# Side-chain changes in a nanobody against a Streptomyces anti-sigma factor antagonist

An isoleucine projecting from a helix, with charged and polar residues around it, marked the site addressed on the target, an anti-sigma factor antagonist from Streptomyces. The binder was a 121-residue nanobody. All structures and binding outcomes here were computed predictions, and none was tested by experiment.

Target sequence: MGSTPRCARGEPVNDLTVVTQQYTDRAFITVRGEMDLHSCPRLARAAAMIPLGGKRLYIDLSGVPFMDSSGLNLLIWLHRRLDAEGGLLSVTGLQSQPERLLHITETHTLLTTAAKSLA

Starting nanobody: EVQLVESGGGLVQPGGSLTLSCAASGSSIIDYELAWYRQAPGKKRELVAGILTFGTTVYMDSVKGRFTISRDNAKNSVYLQMNSLRAEDTAVYYCTALRKNSDTGRYERYWGQGTLVTVSS

Folding the sequences together gives this model.
Amino acid sequence: MGSTPRCARGEPVNDLTVVTQQYTDRAFITVRGEMDLHSCPRLARAAAMIPLGGKRLYIDLSGVPFMDSSGLNLLIWLHRRLDAEGGLLSVTGLQSQPERLLHITETHTLLTTAAKSLA
Amino acid sequence: EVQLVESGGGLVQPGGSLTLSCAASGSSIIDYELAWYRQAPGKKRELVAGILTFGTTVYMDSVKGRFTISRDNAKNSVYLQMNSLRAEDTAVYYCTALRKNSDTGRYERYWGQGTLVTVSS
Repeated sequence: MGSTPRCARGEPVNDLTVVTQQYTDRAFITVRGEMDLHSCPRLARAAAMIPLGGKRLYIDLSGVPFMDSSGLNLLIWLHRRLDAEGGLLSVTGLQSQPERLLHITETHTLLTTAAKSLA
Repeated sequence: EVQLVESGGGLVQPGGSLTLSCAASGSSIIDYELAWYRQAPGKKRELVAGILTFGTTVYMDSVKGRFTISRDNAKNSVYLQMNSLRAEDTAVYYCTALRKNSDTGRYERYWGQGTLVTVSS
């Protein structure tokens, strides 16, 4: 139970826009804004509201010009969760900075692999 | 093409500190994503910390708050400040640089030869 009321100090300064579309066997999340420690909880909450067991989750990052460790860690966490439940996370639309982050950390293949079902 | 040379490794007691340096030559690092990786005996090489061209940093969880990566483009160097060292930090530390080849669209990665850090009680 939180004992401290929320105040302007604890709110994200930059908005992260998260739009969800759900289908029977897959879901899409479209993200706009910067992914950092303050903004990533919004994406985490959106993903938590989707029943992800066995589903494919596509996260479109075409609106994300900037991502830090918090953003990357969230994507890795989601990948693990989906993988453990028989699903698949696929990240699309990487802009230059997030793409370079995924490559230098050797997580690009892990997070961008398209499902085998389209082969 | 960029060439990378690490230095600053050595023997240190648990709780101690070291600063690793990686000097680049052959090309400016301004266009490169940079990272430190480490490999302990019998283990896979793993990311320690990365720093992008615009200064964004990433850290593995076990080093967050203890290690700091930085870059100095004017000195063509990247650094890893390691504080509160533990026995499990013992490894060979490698500097790496990554750049996208505009002709092929593929990323090219370069590695240094490594510097040994031993944390011993």

Residues are numbered sequentially along each chain, not by an antibody scheme. In the starting model, that isoleucine, target I104, was surrounded by binder E33, A35, Y37, L98 and R109. CDR2 lay against target F66, S69, Q97 and L101, while CDR3 reached target E99, H103 and E106. Each candidate was made from the best design so far, called the parent, and compared with it.

## L34F/L52H/L98N

With L34F/L52H/L98N in place, the target was predicted to be engaged worse than by the parent. Binder L52 in CDR2 had rested on target Q97 and L101, binder L98 in CDR3 had covered H103 and I104, and binder L34 had only grazed I104. The candidate could not be placed reliably. Making two contacting leucines polar probably removed useful packing, although no single change could be blamed.

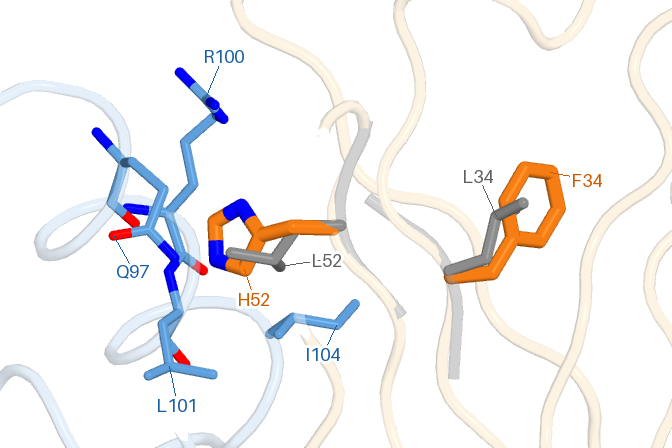
L52H and L34F laid onto the parent's pose near target Q97, R100, L101 and I104, with old side chains gray, new ones orange and target residues blue. These views use one predicted model apiece and draw its polar contacts as dashes; the text follows the consensus of the predictions, so the two can differ.

## T56S/V58A

Binding was evaluated for T56S/V58A, which hurt it in the prediction. In the parent's CDR2, T56 lay against target F66 and hydrogen-bonded to Q97, while V58 contacted target S69 and L101. Both changes trimmed branched side chains, and the lost bulk may explain why no dependable binding mode emerged.

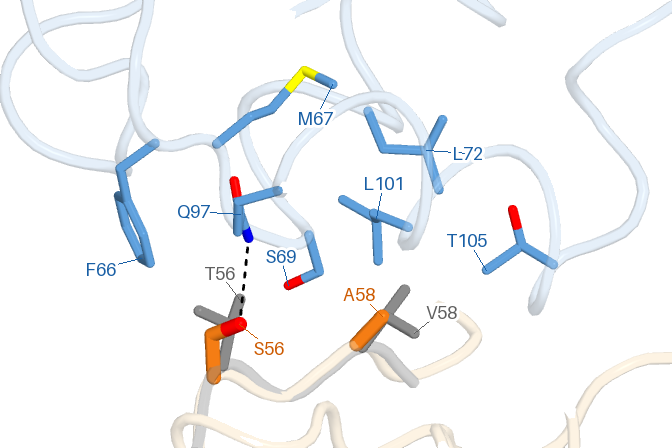
T56S and V58A beside target F66, S69, Q97 and L101.

## T56V

Once T56V was introduced, the nanobody was expected to bind about as before. Valine, similar in shape to threonine but without the hydroxyl, gave up the hydrogen bond to target Q97, kept the contact with F66 and added one with D68. That bond therefore seemed dispensable or offset by the new packing. The parent was retained.

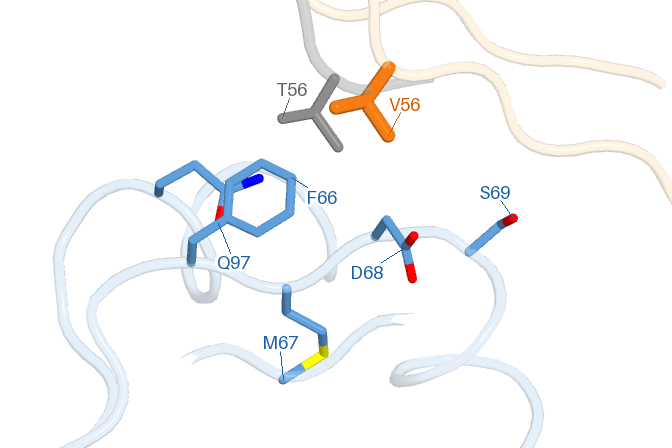
T56V with target F66, D68 and Q97.

## L34V/D103S/R109N

With L34V/D103S/R109N, modelled engagement was poorer than the parent's. Binder R109 in CDR3 had hydrogen-bonded to the backbone of target H103 and I104, leaned on I104 and E106, and formed a salt bridge with E106. Binder L34 and D103 had made little or no contact. Losing arginine's reach and charge was thus the likeliest cause, but the changes came together and the candidate's placement was uncertain.

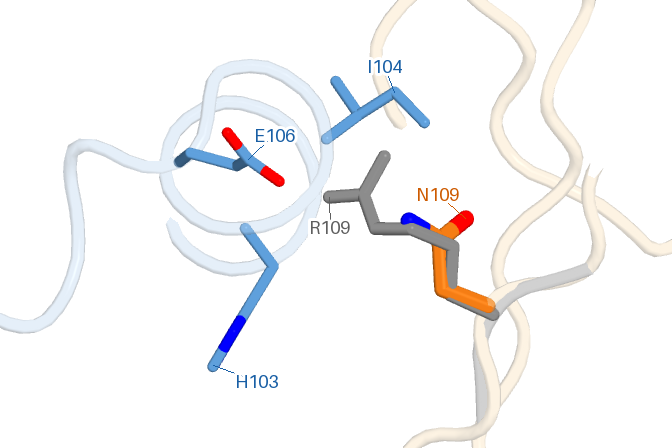
R109N laid onto the parent's pose beside target H103, I104 and E106.

## Y107Q

Evaluation of Y107Q indicated that it hurt predicted binding. The CDR3 tyrosine had hydrogen-bonded to target E99 and lain against H103, whereas the glutamine variant gave no trustworthy complex. Glutamine can form hydrogen bonds but has no broad ring face, which suggested that the ring mattered.

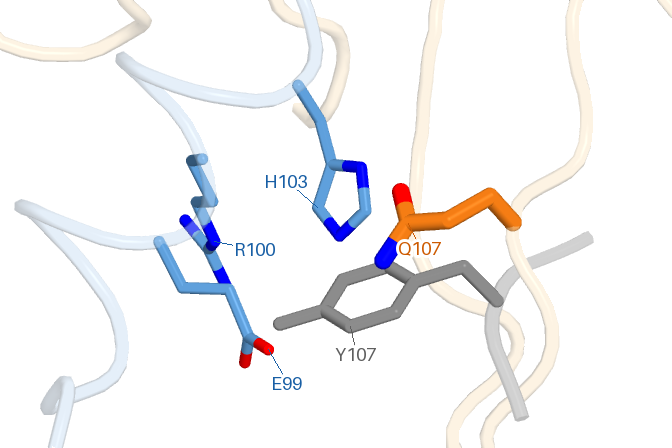
Y107Q with target E99, R100 and H103.

## Y107S

Carrying Y107S, the nanobody was predicted to bind more loosely. Serine kept a hydroxyl but was probably too short to replace tyrosine's contacts with target E99 and H103. The model did not settle on a reliable orientation, and the starting design remained the parent.

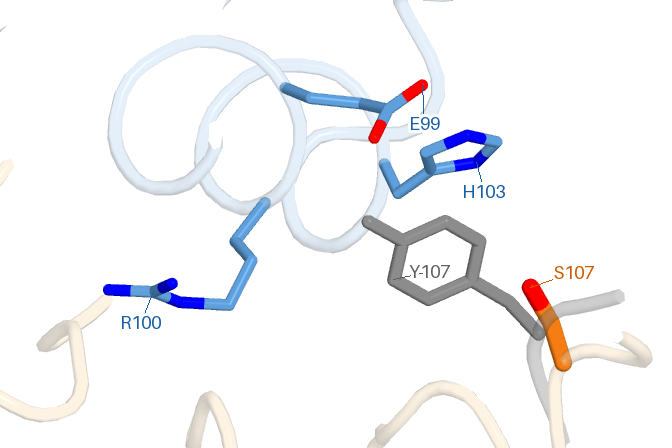
Y107S laid onto the parent's pose near target E99, R100 and H103.

## E33D

With E33D in place, the target was predicted to be engaged far better, and this candidate became the parent. Both acids at this CDR1 position contacted target R100 and I104 and formed a salt bridge with R100. Elsewhere, binder L52 gained packing against I104 while binder R109 lost it. Aspartate, one methylene shorter, may have fitted the charge more comfortably against the helix, but these modest contact differences did not explain so large a gain.

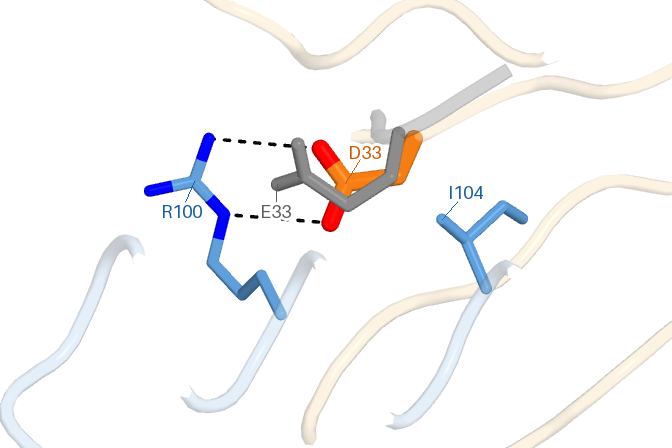
E33D with target R100 and I104.

## F54Y/L98V

Binding was computed for F54Y/L98V, which helped, and both changes were carried forward. Binder residue 54 in CDR2 only brushed target R100 with either ring. In CDR3, the smaller V98 kept leucine's contact with target I104 but no longer reached H103. The contacts offered no clear reason for the improvement, and neither change was tested alone.

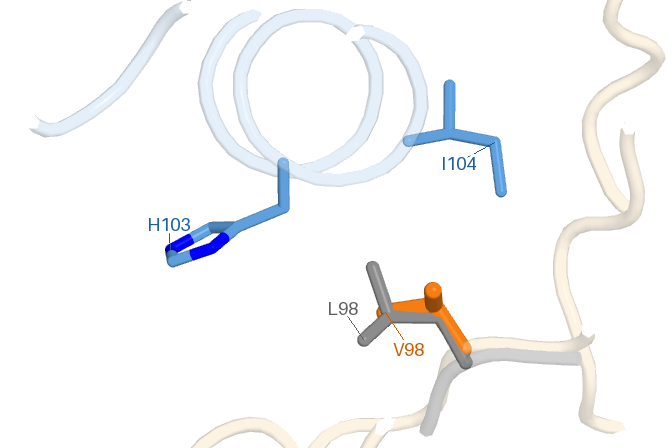
L98V with target H103 and I104.

## Y54E/T57S/Y107F

Once Y54E/T57S/Y107F was introduced, the nanobody was expected to bind more tightly, and it became the parent. Where tyrosine had hardly met target R100, binder E54 formed a salt bridge with it and a hydrogen bond to Q97. Binder F107 lost the hydrogen bond to target E99 but still covered E99, R100 and H103. Binder S57 gave up a marginal contact with target S69.

Elsewhere, binder T56 reached target D68, binder V58 left L101, and binder Y37 lost a bond to the T105 backbone. The added charge pair was a plausible source of the gain, although this candidate did not isolate it.

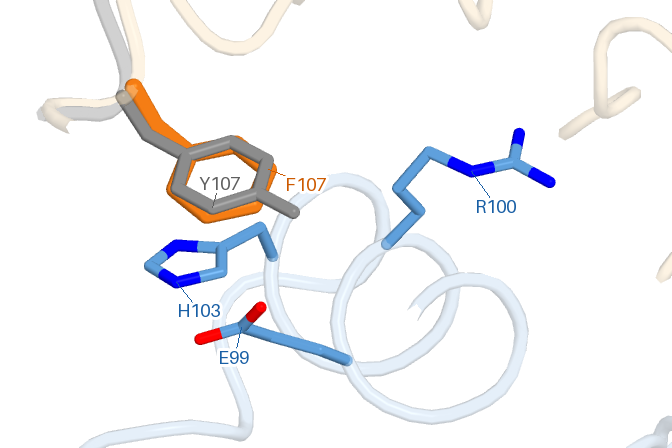
Y107F with target E99, R100 and H103.

## E54V

With E54V in place, predicted engagement fell below the parent's. Valine merely skimmed target R100, losing both the salt bridge and the hydrogen bond to Q97. New bonds from binder Y37 to the backbone of target T105 and E106 evidently did not compensate. This single change supported a contribution from the glutamate at position 54.

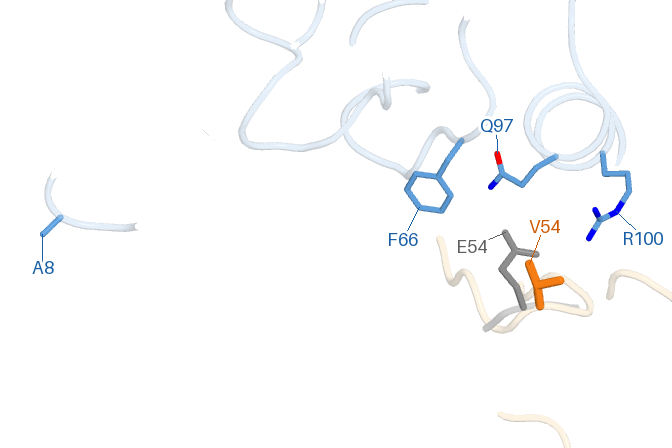
E54V with target F66, Q97 and R100.

## V58N

Binding was evaluated for V58N, which weakened it in the model. Valine had sat against target S69, whereas asparagine made only glancing contact with S69, L101 and T105. Binder T56 also lost its contact with target D68. A polar amide appeared to fill this spot less well than a compact nonpolar branch.

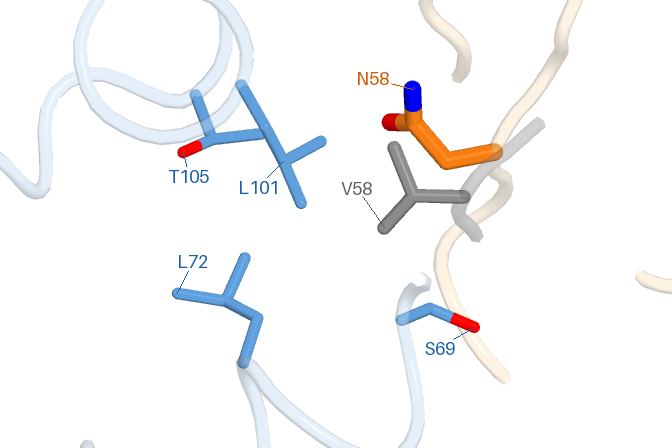
V58N with target S69, L101 and T105.

## D33L

Given D33L, the nanobody was predicted to bind far more loosely. Leucine still touched target R100 and I104, but the salt bridge disappeared, as did a hydrogen bond from binder T53 to R100. A nonpolar group set against an arginine deprived of two polar partners probably accounted for the large penalty.

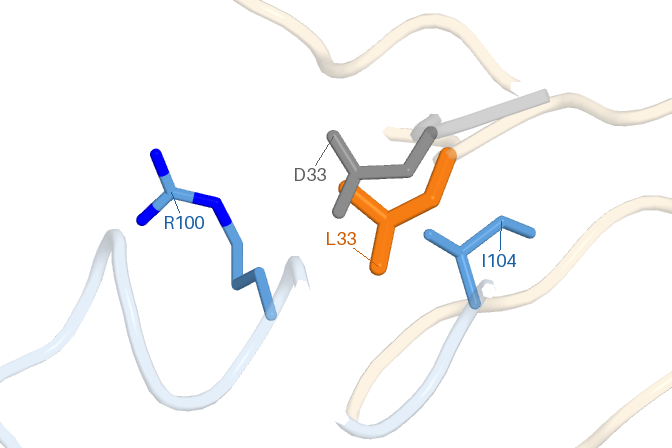
D33L with target R100 and I104.

## V98A/K100A/F107L

With V98A/K100A/F107L in CDR3, the target was expected to be engaged less well than by the parent. Binder A98 scarcely reached target I104, binder A100 lost lysine's salt bridge to E99, and binder L107 kept H103 but released E99 and R100. Each change thinned the coverage of the helix, so their shares of the loss could not be separated.

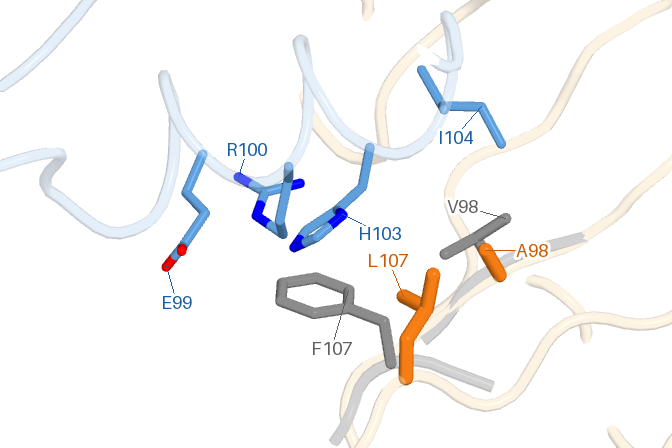
V98A and F107L with target E99, R100, H103 and I104.

## V58D/K100N

Binding was computed for V58D/K100N, which hurt it severely. Binder D58 replaced packing against target S69 with hydrogen bonds to its side chain and backbone, while binder N100 lost the salt bridge to E99. Binder L52 also withdrew from target L101 and I104, and binder E54 lost its bond to Q97. The cost of stripping water from D58 may have outweighed its new bonds, but the missing lysine could also have been responsible.

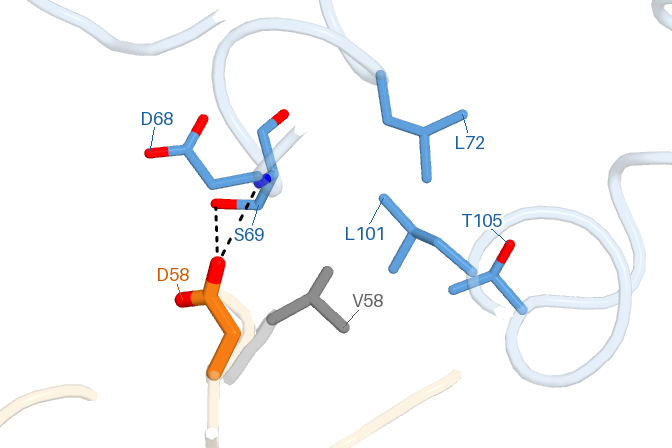
V58D with target D68, S69, L101 and T105.

## L52Y/F107Q

Once L52Y/F107Q was introduced, predicted binding became far looser. Binder L52 had nestled among target Q97, L101 and I104, and binder F107 had spanned E99, R100 and H103. No credible arrangement was obtained for the candidate, so crowding by the larger tyrosine remained conjecture. The result was consistent with the earlier glutamine at position 107.

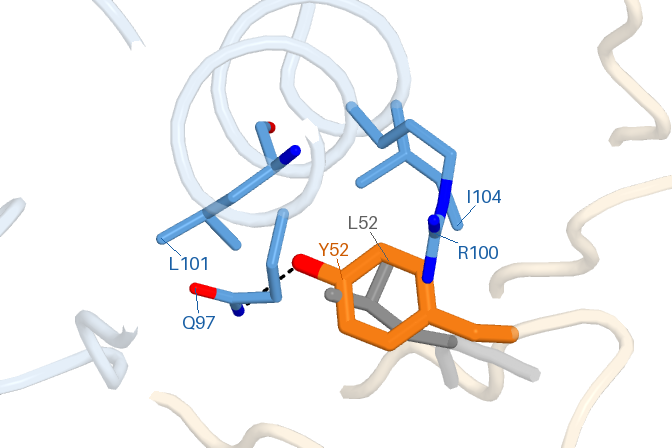
L52Y with target Q97, R100, L101 and I104.

## F107T

With F107T in place, modelled engagement was worse than the parent's. Threonine contacted target H103 and hydrogen-bonded to it but left E99 and R100 uncovered, and binder K100 lost its salt bridge to E99. A local hydrogen bond seemed a poor substitute for a ring spanning several helix residues.

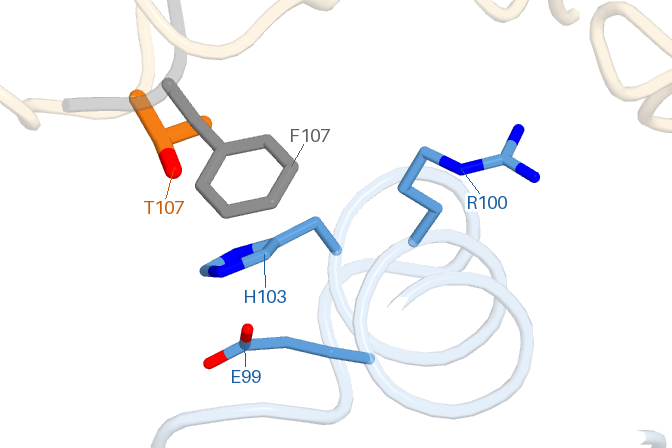
F107T with target E99, R100 and H103.

## D33S/T53Q

Binding was evaluated for D33S/T53Q, which was predicted neither to help nor to hurt appreciably, so the parent was kept. Binder S33 still touched target I104 but lost its packing and salt bridge with R100. Binder Q53 in CDR2 preserved threonine's hydrogen bond to R100 and added packing against it. Binder L52 also gained contact with R100, and binder E54 with Q97. These additions may have offset the lost charge pair, with a small polar serine being easier to accommodate than leucine.

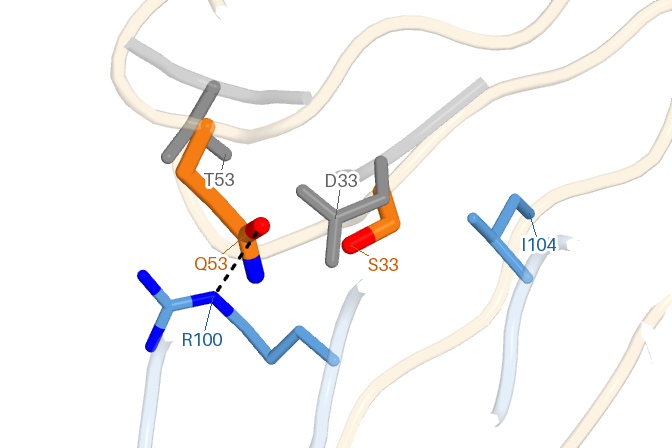
D33S and T53Q with target R100 and I104.

## The resulting design and the target's preferences

The best design overall carried E33D/F54E/T57S/L98V/Y107F relative to the start. It was predicted to bind far better than the starting nanobody, and its interface was modelled with confidence.

Final nanobody: EVQLVESGGGLVQPGGSLTLSCAASGSSIIDYDLAWYRQAPGKKRELVAGILTEGTSVYMDSVKGRFTISRDNAKNSVYLQMNSLRAEDTAVYYCTAVRKNSDTGRFERYWGQGTLVTVSS

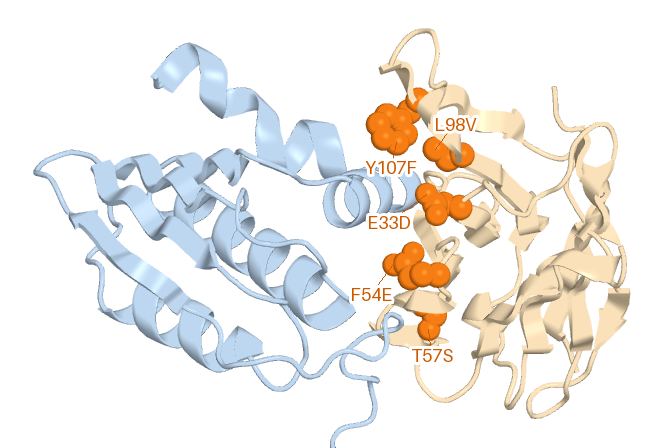
The whole final complex, with the target pale blue, the binder pale orange and the side chains that differ from the start as orange spheres.

The predictions favored a binder that enclosed target I104 with compact side chains and paired the charges around it. Binder A35, L52 and V98 supplied the nonpolar surround, while binder Y37 and R109 hydrogen-bonded to the I104 backbone. Target R100 was well served by a short acid at binder position 33, a glutamate at 54 and a hydrogen-bonding residue at 53. The target's acids met basic partners, with E99 paired to binder K100, and E106 to binder R45 and R109. The models also preferred an aromatic ring at binder position 107, with no need for its hydroxyl, and small branched residues against the target's F66–S69 stretch: threonine or valine at 56, and valine at 58.

Single changes argued against leucine or the longer glutamate at binder position 33, valine at 54, asparagine at 58 and loss of the ring at 107. Serine at 33 was tolerated, but was tested only alongside Q53. Combined changes gave less specific warnings against histidine or tyrosine at 52, alanine or aspartate at 58, alanine or asparagine at 98, and removal of the binder's positive charges at 100 and 109.